# Substitutions at the interface between a nanobody and a DUF1987 protein

Target, a DUF1987 domain-containing protein from Bacteroidota: MDTLIIEGSSKTPKVVFDADKGDLLLEGRSIPENSLEFYIPLMEWLDDYSQEVNTDTIVHMKLEYFNTSSSKCILDFFRKLETISKRGNKISVKWYYEEDDEDMLEAGEDYEAIVGLPFVMVEQEEV

Starting nanobody (VHH): QVQLQESGGGLVQAGGSLRLSCTTSGRTFRKTVNSWFRQAPGEEREFVGAISWSGRYTDYADSVKGRFTISRDNAKNTFYLQMNSLKTEDTAVYYCAALVYERGVTYRLYRYWGQGTQVTVSS

This is the structural model for those sequences.
């Protein structure tokens, strides 16, 4: 299945979903005017991926910032991954946060507490 | 290279129903997200609802949930907005839109807009 690559913008993250390697990346800022509209293509891609996946999956969440509506879409995205994982595919989440960004770390810990996927919190230095 | 045309607007009494259609012409694309927006005079454009290509994913603005239903007929390259229990505050120009994947080295998302259709709800 094809790799999904969406260019990032000032309001929407870069997306790189590589089915062959099992690496799913979201990177940047998520403050779209309508969050569901942005995330729907990602959810559709996951539906196709779930039917073809036979490798372990690592989800790289490298968000600098996200608004409340994106937070709900991200939860739905994780819940779909959790459903896929129950079929026997191993899926894990790397949650990246910058040094001193306690809010981003807490957001990752909040997701970890309610989503049945293993999370690894990854600290990054500020540039 | 994608063109959208709305139809079905008009005058309706409060409590009534109306169905808008949006017909797509030009190239057909995979993974299209189709949306309805509206704009009342003097106000900013407002999201109304969206539907994925498969129809599995829909969402609606809180102000219209339970009253409006978006659907699609891919064989006719058309998607719809069924508006029930209309209120005077639903009066606006309604625009359809398509968020389209364009295939290449990198998939790019492009949004295309229709011309708009007037919906007027009288009490």
């Amino acid at each position: 299945m094809d790799t999904l690559i969406i260019e990032g913008s000032s309001k929407t993250p870069k997306v790189v979903f590589d089915a062959d390697k099992g690496d799913l990346l979201l990177e940047g800022r998520s403050i779209p005017e309508n969050s569901l509209e942005f995330y729907i293509p990602l959810m559709e891609w996951l539906d196709d991926y779930s039917q073809e996946v036979n490798t372990d999956t690592i989800v790289h969440m490298k968000l600098e910032y996200f608004n409340t509506s994106s937070s709900k879409c991200i939860l739905d995205f994780f819940r779909k991954l959790e459903t896929i994982s129950k079929r026997g595919n191993k899926i894990s989440v790397k949650w990246y946060y910058e040094e001193d960004d306690e809010d981003m770390l807490e957001a990752g810990e909040d997701y970890e507490a309610i989503v049945g996927l293993p999370f690894v919190m990854v600290e990054q230095e500020e540039v | 290279q994608v063109q959208l045309q709305e139809s079905g607007g008009g005058l309706v009494q409060a409590g009534g129903s109306l169905r808008l259609s949006c017909t797509t012409s030009g190239r057909t694309f995979r993974k299209t997200v189709n949306s309805w927006f509206r704009q009342a005079p003097g106000e900013e454009r407002e999201f109304v609802g969206a539907i994925s290509w498969s129809g599995r994913y829909t969402d609606y603005a809180d102000s219209v949930k339970g009253r409006f239903t978006i659907s699609r007929d891919n064989a006719k390259n058309t998607f719809y907005l069924q508006m029930n229990s209309l209120k005077t505050e639903d009066t606006a120009v309604y625009y359809c839109a398509a968020l389209v994947y364009e295939r290449g080295v990198t998939y790019r998302l492009y949004r295309y807009w229709g011309q708009g259709t007037q919906v007027t709800v009288s009490s």

The site combined the target's N-terminal segment, including a short strand from Leu4 to Ile6, with a neighbouring helical surface. There, hydrophobic residues such as Leu36, Ile40, Pro41, Met43 and Trp45 lay among the acidic Glu37, Glu44, Asp47 and Asp48, with Lys80 nearby.

All structures, and all gains, losses and neutral effects described here, were computational estimates rather than measurements. Residues were numbered sequentially along each chain, not by an antibody scheme. Each mutant was made from, and compared with, the best design so far, called the incumbent. The first incumbent was the starting nanobody, which could not be placed on the target with confidence.

## The CDR loops and the helical surface

The first mutant changed binder lysine 31 to asparagine in CDR1 and tyrosine 101 to arginine in CDR3, and it underperformed the incumbent in silico. One substitution removed a positive charge, while the other put one in place of an aromatic ring. Neither design had a reliable binding mode, so contacts could not explain the difference. The starting sequence was kept.

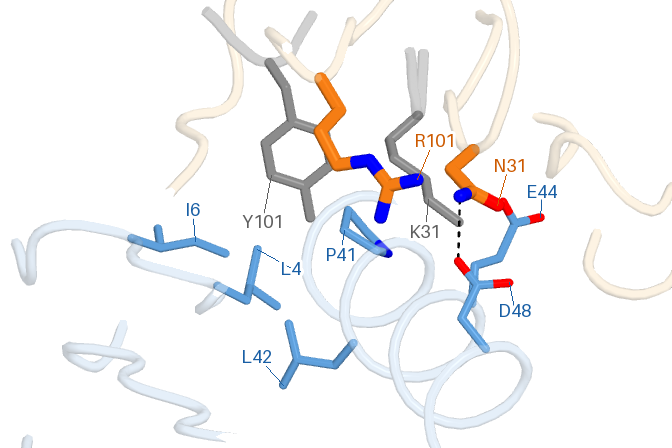
Binder tyrosine 101 to arginine and lysine 31 to asparagine, with old side chains in gray, new ones in orange, and target residues including Leu4, Pro41 and Glu44 in blue. Dashes in these pictures mark polar contacts in a single prediction; the discussion ignores those that don't recur across predictions.

Changing aspartate 59 to tyrosine in CDR2 and arginine 103 to tryptophan in CDR3 gave a mutant that outperformed the incumbent in silico by a wide margin. The nanobody now adopted a well-defined position. Its Tyr59 lay against target Leu36 and Ile40, while its Trp103 nestled among target Asp2, Leu4, Glu44 and Trp45 and hydrogen-bonded to Asp48. The aromatic rings probably covered nonpolar surface better than the charged side chains had, although this mutant alone could not divide the credit. Both substitutions were carried forward.

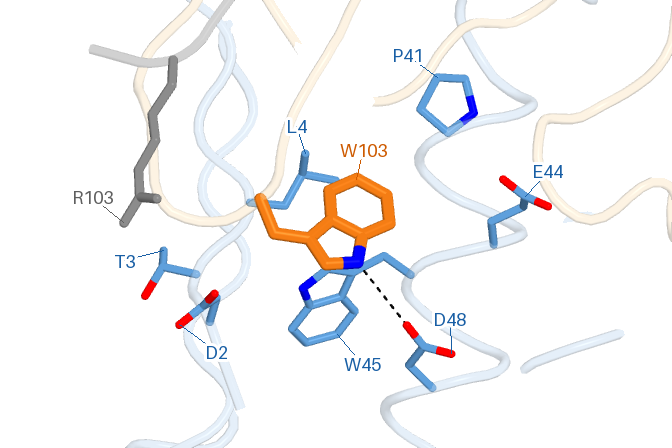
Binder arginine 103 to tryptophan, with the old binder laid onto the new pose, beside target Asp2, Leu4, Glu44, Trp45 and Asp48.

With tyrosine 57 changed to arginine in CDR2, the next mutant greatly underperformed in silico. Binder Tyr57 had rested against target Met43, Glu44, Asp47 and Lys80, hydrogen-bonding to Asp47 and Lys80. Arginine kept the Met43 contact and formed a salt bridge with Asp47, but it brought a positive charge close to Lys80. Nearby, binder Arg56 switched from target Asp47 to Glu44 and Asp48, and binder Ser52 lost its packing against Glu44. A neutral tyrosine, whose hydroxyl can both donate and accept hydrogen bonds, seemed better suited to a spot with opposite charges, and it was retained.

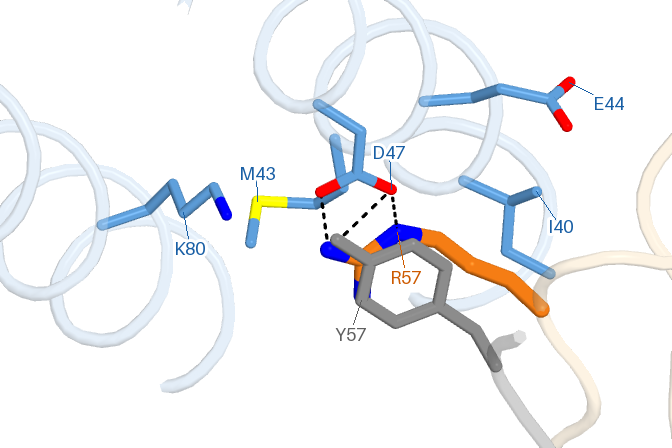
Binder tyrosine 57 to arginine, shown with target Met43, Glu44, Asp47 and Lys80.

## Around target Glu37

Valine 33 to tryptophan in the binder's CDR1 was paired with arginine 111 to histidine in CDR3, and the mutant underperformed severely in silico. In the incumbent, Val33 fitted against target Glu37, Ile40 and Pro41, and Arg111 formed salt bridges with target Glu33 and Glu37. The mutant had no dependable placement. Tryptophan may have been too large for the space that valine filled, but this substitution was never tested alone. The pair was discarded.

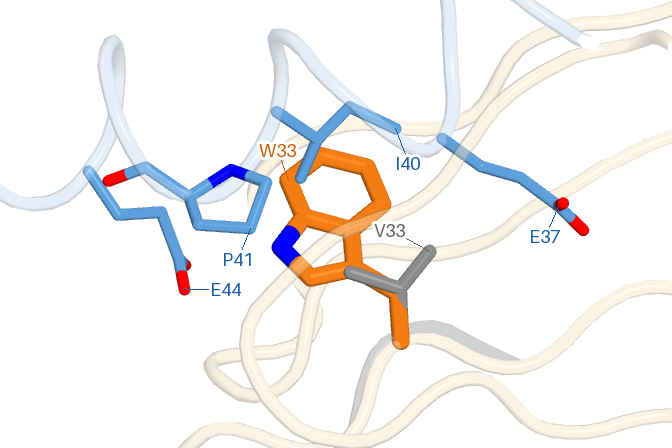
Binder valine 33 to tryptophan, with the mutant laid onto the earlier design's pose, near target Glu37, Ile40, Pro41 and Glu44.

The mutant carrying only arginine 111 to glycine also underperformed heavily in silico. Removing this binder side chain eliminated the salt bridges to target Glu33 and Glu37, and the binding mode became uncertain. The loss of a polar partner for these acids, the added flexibility of glycine, or both could have been responsible. The incumbent was unchanged.

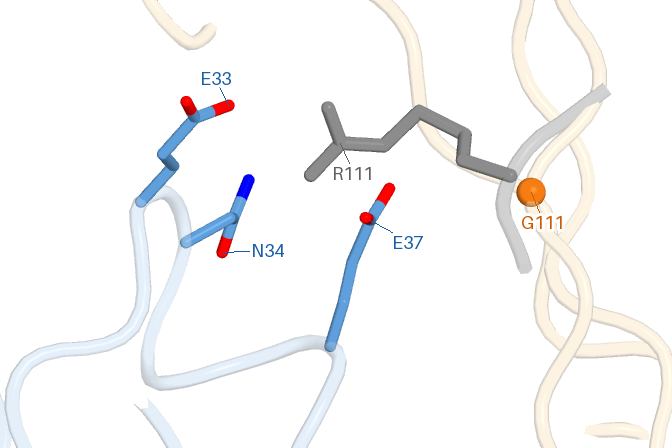
Binder arginine 111 to glycine, alongside target Glu33, Asn34 and Glu37.

When tyrosine 110 to glutamate was combined with arginine 111 to histidine in CDR3, the mutant outperformed the incumbent in silico. Binder position 110 made no consistent contact with the target before or after. His111 gave up the salt bridges of arginine and instead lay against target Glu37 and hydrogen-bonded to it. These contacts did not reveal which substitution produced the gain, but salt bridges at 111 were evidently dispensable in this background. The tolerance of histidine here also made Trp33 the likelier cause of the earlier paired loss. Glu110 and His111 both entered the incumbent.

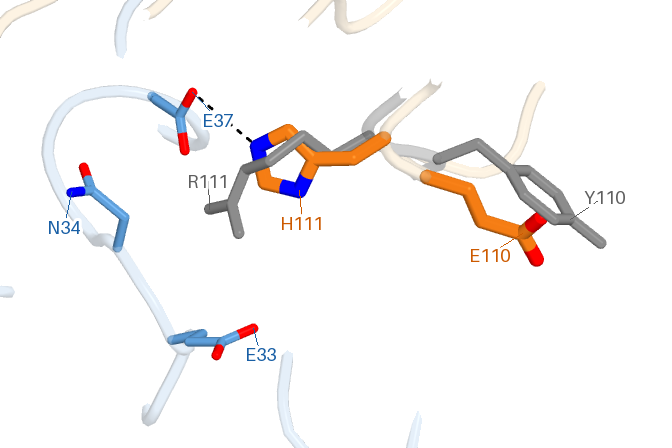
Binder arginine 111 to histidine and tyrosine 110 to glutamate, with target Glu33, Asn34 and Glu37.

## CDR3 and the target's N-terminal segment

A mutant with tyrosine 107 changed to asparagine in CDR3 outperformed the incumbent in silico. Binder Tyr107 had leaned on target Leu4 and Ile6 while its backbone hydrogen-bonded to the backbones of Ile5 and Glu7. Asn107 preserved that pairing and the Ile6 contact, lost the Leu4 contact, and added a side-chain hydrogen bond to the backbone of Ile5. A strand edge offers exposed polar groups, and the small amide probably complemented them better than the ring did. Asn107 was carried forward.

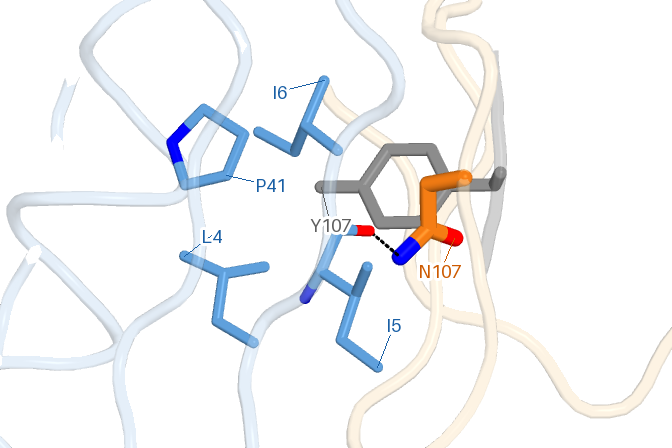
Binder tyrosine 107 to asparagine, next to target Leu4, Ile5, Ile6 and Pro41.

Reverting binder tryptophan 103 to arginine produced a mutant that underperformed sharply in silico. Tryptophan had been seated against target Leu4, Glu44 and Trp45, with a hydrogen bond to Asp48, whereas arginine only grazed Thr3 and Ile5. The disturbance spread along CDR3: Tyr101 lost its hydrogen bond to target Glu44, Gly104 its backbone pairing with target Thr3, and Thr106 its contact with target Ile5, which Asn107 now touched. Trp103 thus appeared to anchor the surrounding loop, and it stayed.

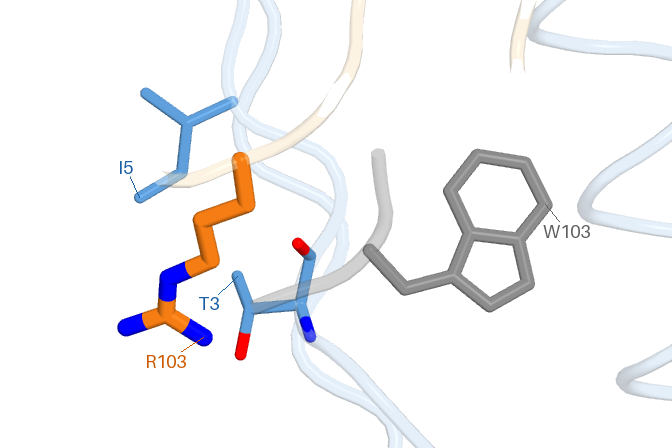
Binder tryptophan 103 to arginine, with the old binder laid onto the new pose, near target Thr3 and Ile5.

The mutant combining alanine 50 to serine in CDR2 with arginine 108 to threonine in CDR3 roughly matched the incumbent in silico. Either residue at binder position 50 made only glancing contact with target Glu37 and Ile40. Binder Arg108 had lain along target Glu7 and formed a salt bridge with it, while threonine scarcely reached it. Unless the substitutions offset each other, that salt bridge contributed little. Neither was adopted.

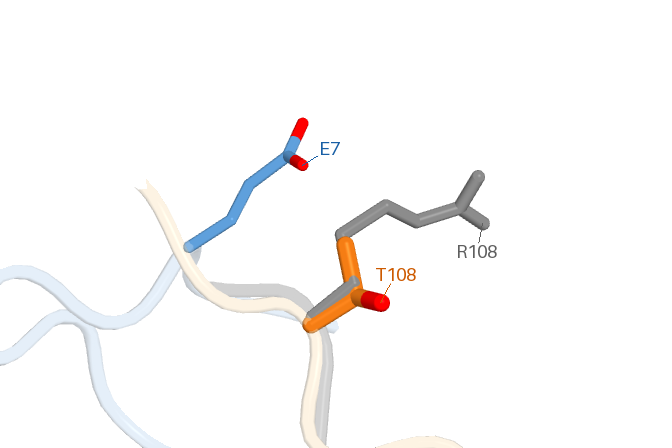
Binder arginine 108 to threonine, shown with target Glu7.

Changing binder tryptophan 103 to lysine left the mutant underperforming by a large margin in silico. Lysine merely brushed target Asp2 and Thr3 and reproduced none of the incumbent's tryptophan contacts. Binder Gly104 and Thr106 again lost their hold on target Thr3 and Ile5, and binder Val33 lost contact with target Glu37. Despite the nearby acids, a flexible cation seemed a poor replacement for the broad indole ring, and Trp103 was kept.

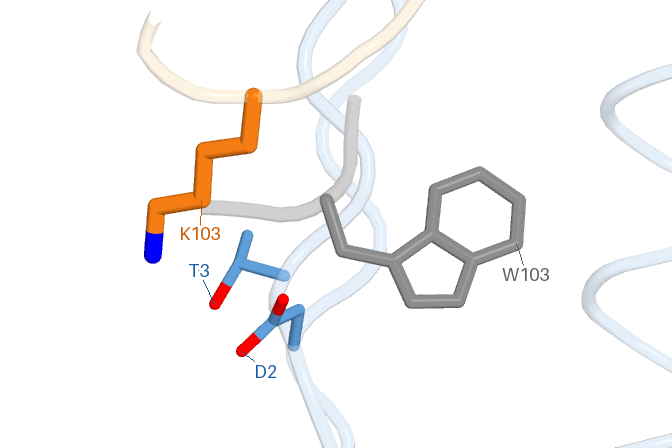
Binder tryptophan 103 to lysine, with the old binder laid onto the new pose, near target Asp2 and Thr3.

A double reversion in CDR3, tryptophan 103 to arginine with asparagine 107 to tyrosine, strongly underperformed in silico. This time Arg103 reached target Asp2 and Trp45 and formed a salt bridge with Asp48, but the Leu4 and Glu44 contacts were absent. Binder Tyr107 retained only the backbone pairing with target Ile5 and Glu7. Each restored residue had already fared worse in a single-substitution comparison, and neither the salt bridge nor a new contact between framework Phe47 and target Leu36 made up the loss. The incumbent stood.

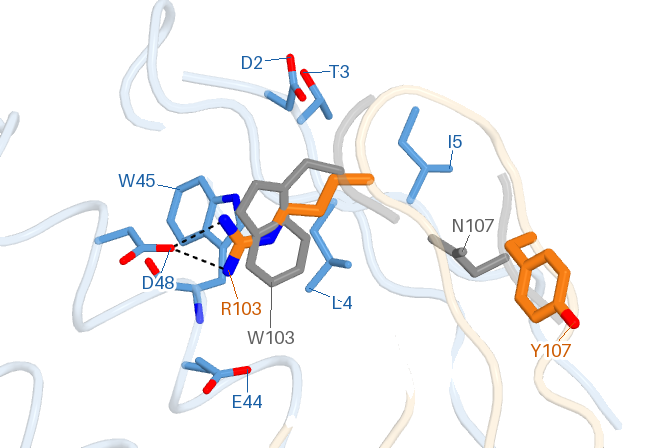
Binder tryptophan 103 to arginine and asparagine 107 to tyrosine, with target Asp2, Leu4, Ile5, Glu44, Trp45 and Asp48.

## Across the helix and strand

With tyrosine 59 changed to aspartate in CDR2 and asparagine 107 to tyrosine in CDR3, the mutant underperformed in silico. Binder Asp59 still touched target Leu36 but no longer Ile40, which binder Ser52 and Tyr57 now contacted. Tyr107 lacked the side-chain hydrogen bond to the backbone of target Ile5. A carboxylate would be expected to suit Leu36 and Ile40 poorly, but Tyr107 alone could have accounted for the decline. Neither reversion was kept.

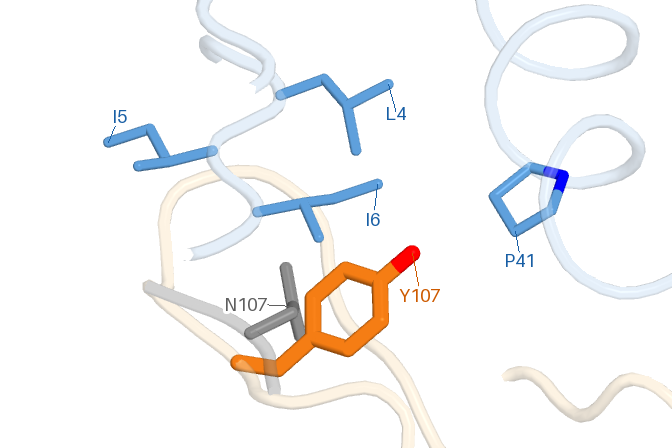
Binder asparagine 107 to tyrosine, beside target Leu4, Ile5, Ile6 and Pro41.

Serine 52 to aspartate in CDR2, together with histidine 111 to glutamine in CDR3, yielded a mutant that greatly underperformed in silico. Binder Ser52 and His111 had touched and hydrogen-bonded to target Glu44 and Glu37, respectively, and without them the nanobody could no longer be positioned reliably. Repulsion between Asp52 and target Glu44 was a plausible cause, although an effect of glutamine could not be excluded. Both substitutions were dropped.

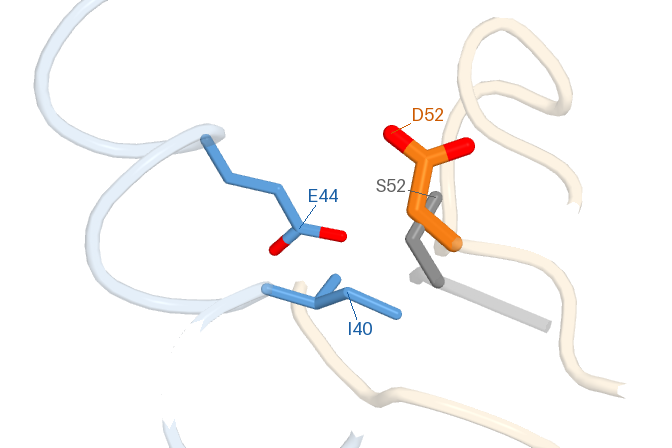
Binder serine 52 to aspartate, with target Ile40 and Glu44.

Another mutant changed tyrosine 101 to isoleucine and threonine 106 to tryptophan, both in CDR3, and it underperformed by a wide margin in silico. Ile101 still met target Pro41 but had no hydroxyl to hydrogen-bond to Glu44. The bulky Trp106 contacted target Glu7 instead of Ile5, and binder Arg108 no longer lay against Glu7. The missing hydrogen bond, the altered fit along the strand, or both may have mattered. Tyr101 and Thr106 remained.

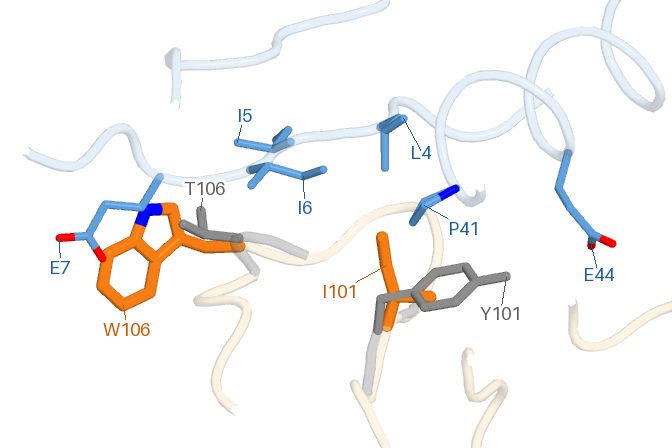
Binder tyrosine 101 to isoleucine and threonine 106 to tryptophan, with target Ile5, Glu7, Pro41 and Glu44.

The mutant with glycine 104 changed to asparagine in CDR3 performed about on a par with the incumbent in silico. Asn104 kept the backbone pairing with target Thr3 and added hydrogen bonds to Asp2 and the Thr3 backbone, while binder Tyr101 lost its hydrogen bond to target Glu44. These changes may have cancelled, or bonds near the target's terminus may have been worth little. Gly104 was retained.

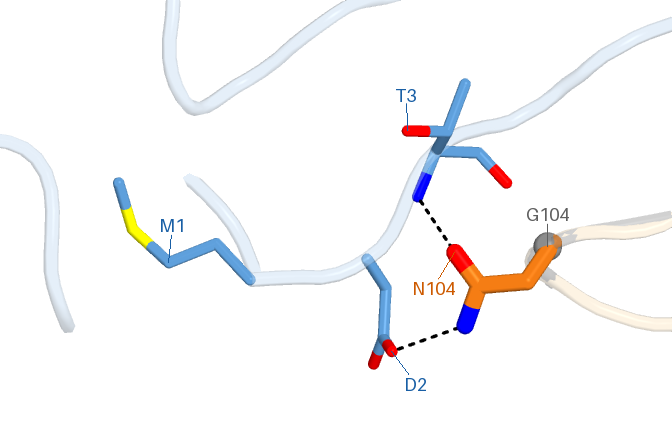
Binder glycine 104 to asparagine, next to target Met1, Asp2 and Thr3.

## The interface as a whole

The best design overall carried aspartate 59 to tyrosine, arginine 103 to tryptophan, tyrosine 107 to asparagine, tyrosine 110 to glutamate and arginine 111 to histidine. It far outperformed the starting nanobody in silico and had a confidently predicted interface.

Its sequence: QVQLQESGGGLVQAGGSLRLSCTTSGRTFRKTVNSWFRQAPGEEREFVGAISWSGRYTYYADSVKGRFTISRDNAKNTFYLQMNSLKTEDTAVYYCAALVYEWGVTNRLEHYWGQGTQVTVSS

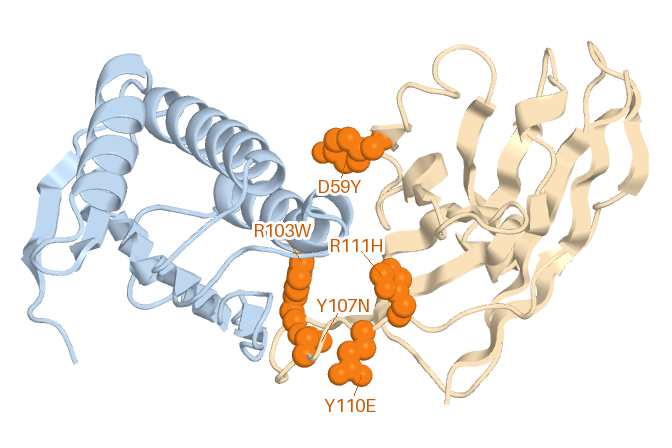
The whole final complex, with the target in pale blue, the binder in pale orange, and side chains that differ from the start as orange spheres.

The predictions most clearly favored tryptophan at binder position 103, where one side chain could cover target Leu4 and Trp45 and hydrogen-bond to Asp48. Beside it, they favored a CDR3 backbone paired with target Thr3, Ile5 and Glu7, reinforced by a small amide at binder position 107.

Along the helix, the favored binder offered mostly neutral hydrogen-bonding groups to the target's acids: Tyr57 to Asp47 and the neighbouring Lys80, Ser52 and Tyr101 to Glu44, and His111 to Glu37. Binder Val33 and Tyr59 covered the nonpolar surface around target Ile40. Among these positions, only 57 and 111 were probed by single substitutions, so the other preferences remained tentative, as did any role for binder Glu110. Positions 50, 104 and 108 tolerated the changes tried.

The predictions disfavored arginine or lysine at binder position 103, arginine at 57 and glycine at 111. With less certainty, they also disfavored tryptophan at 33 or 106, an acid at 52 and loss of the hydroxyl at 101. Although the site was acidic, they generally favored well-fitted aromatic rings and neutral hydrogen bonds over added positive charge.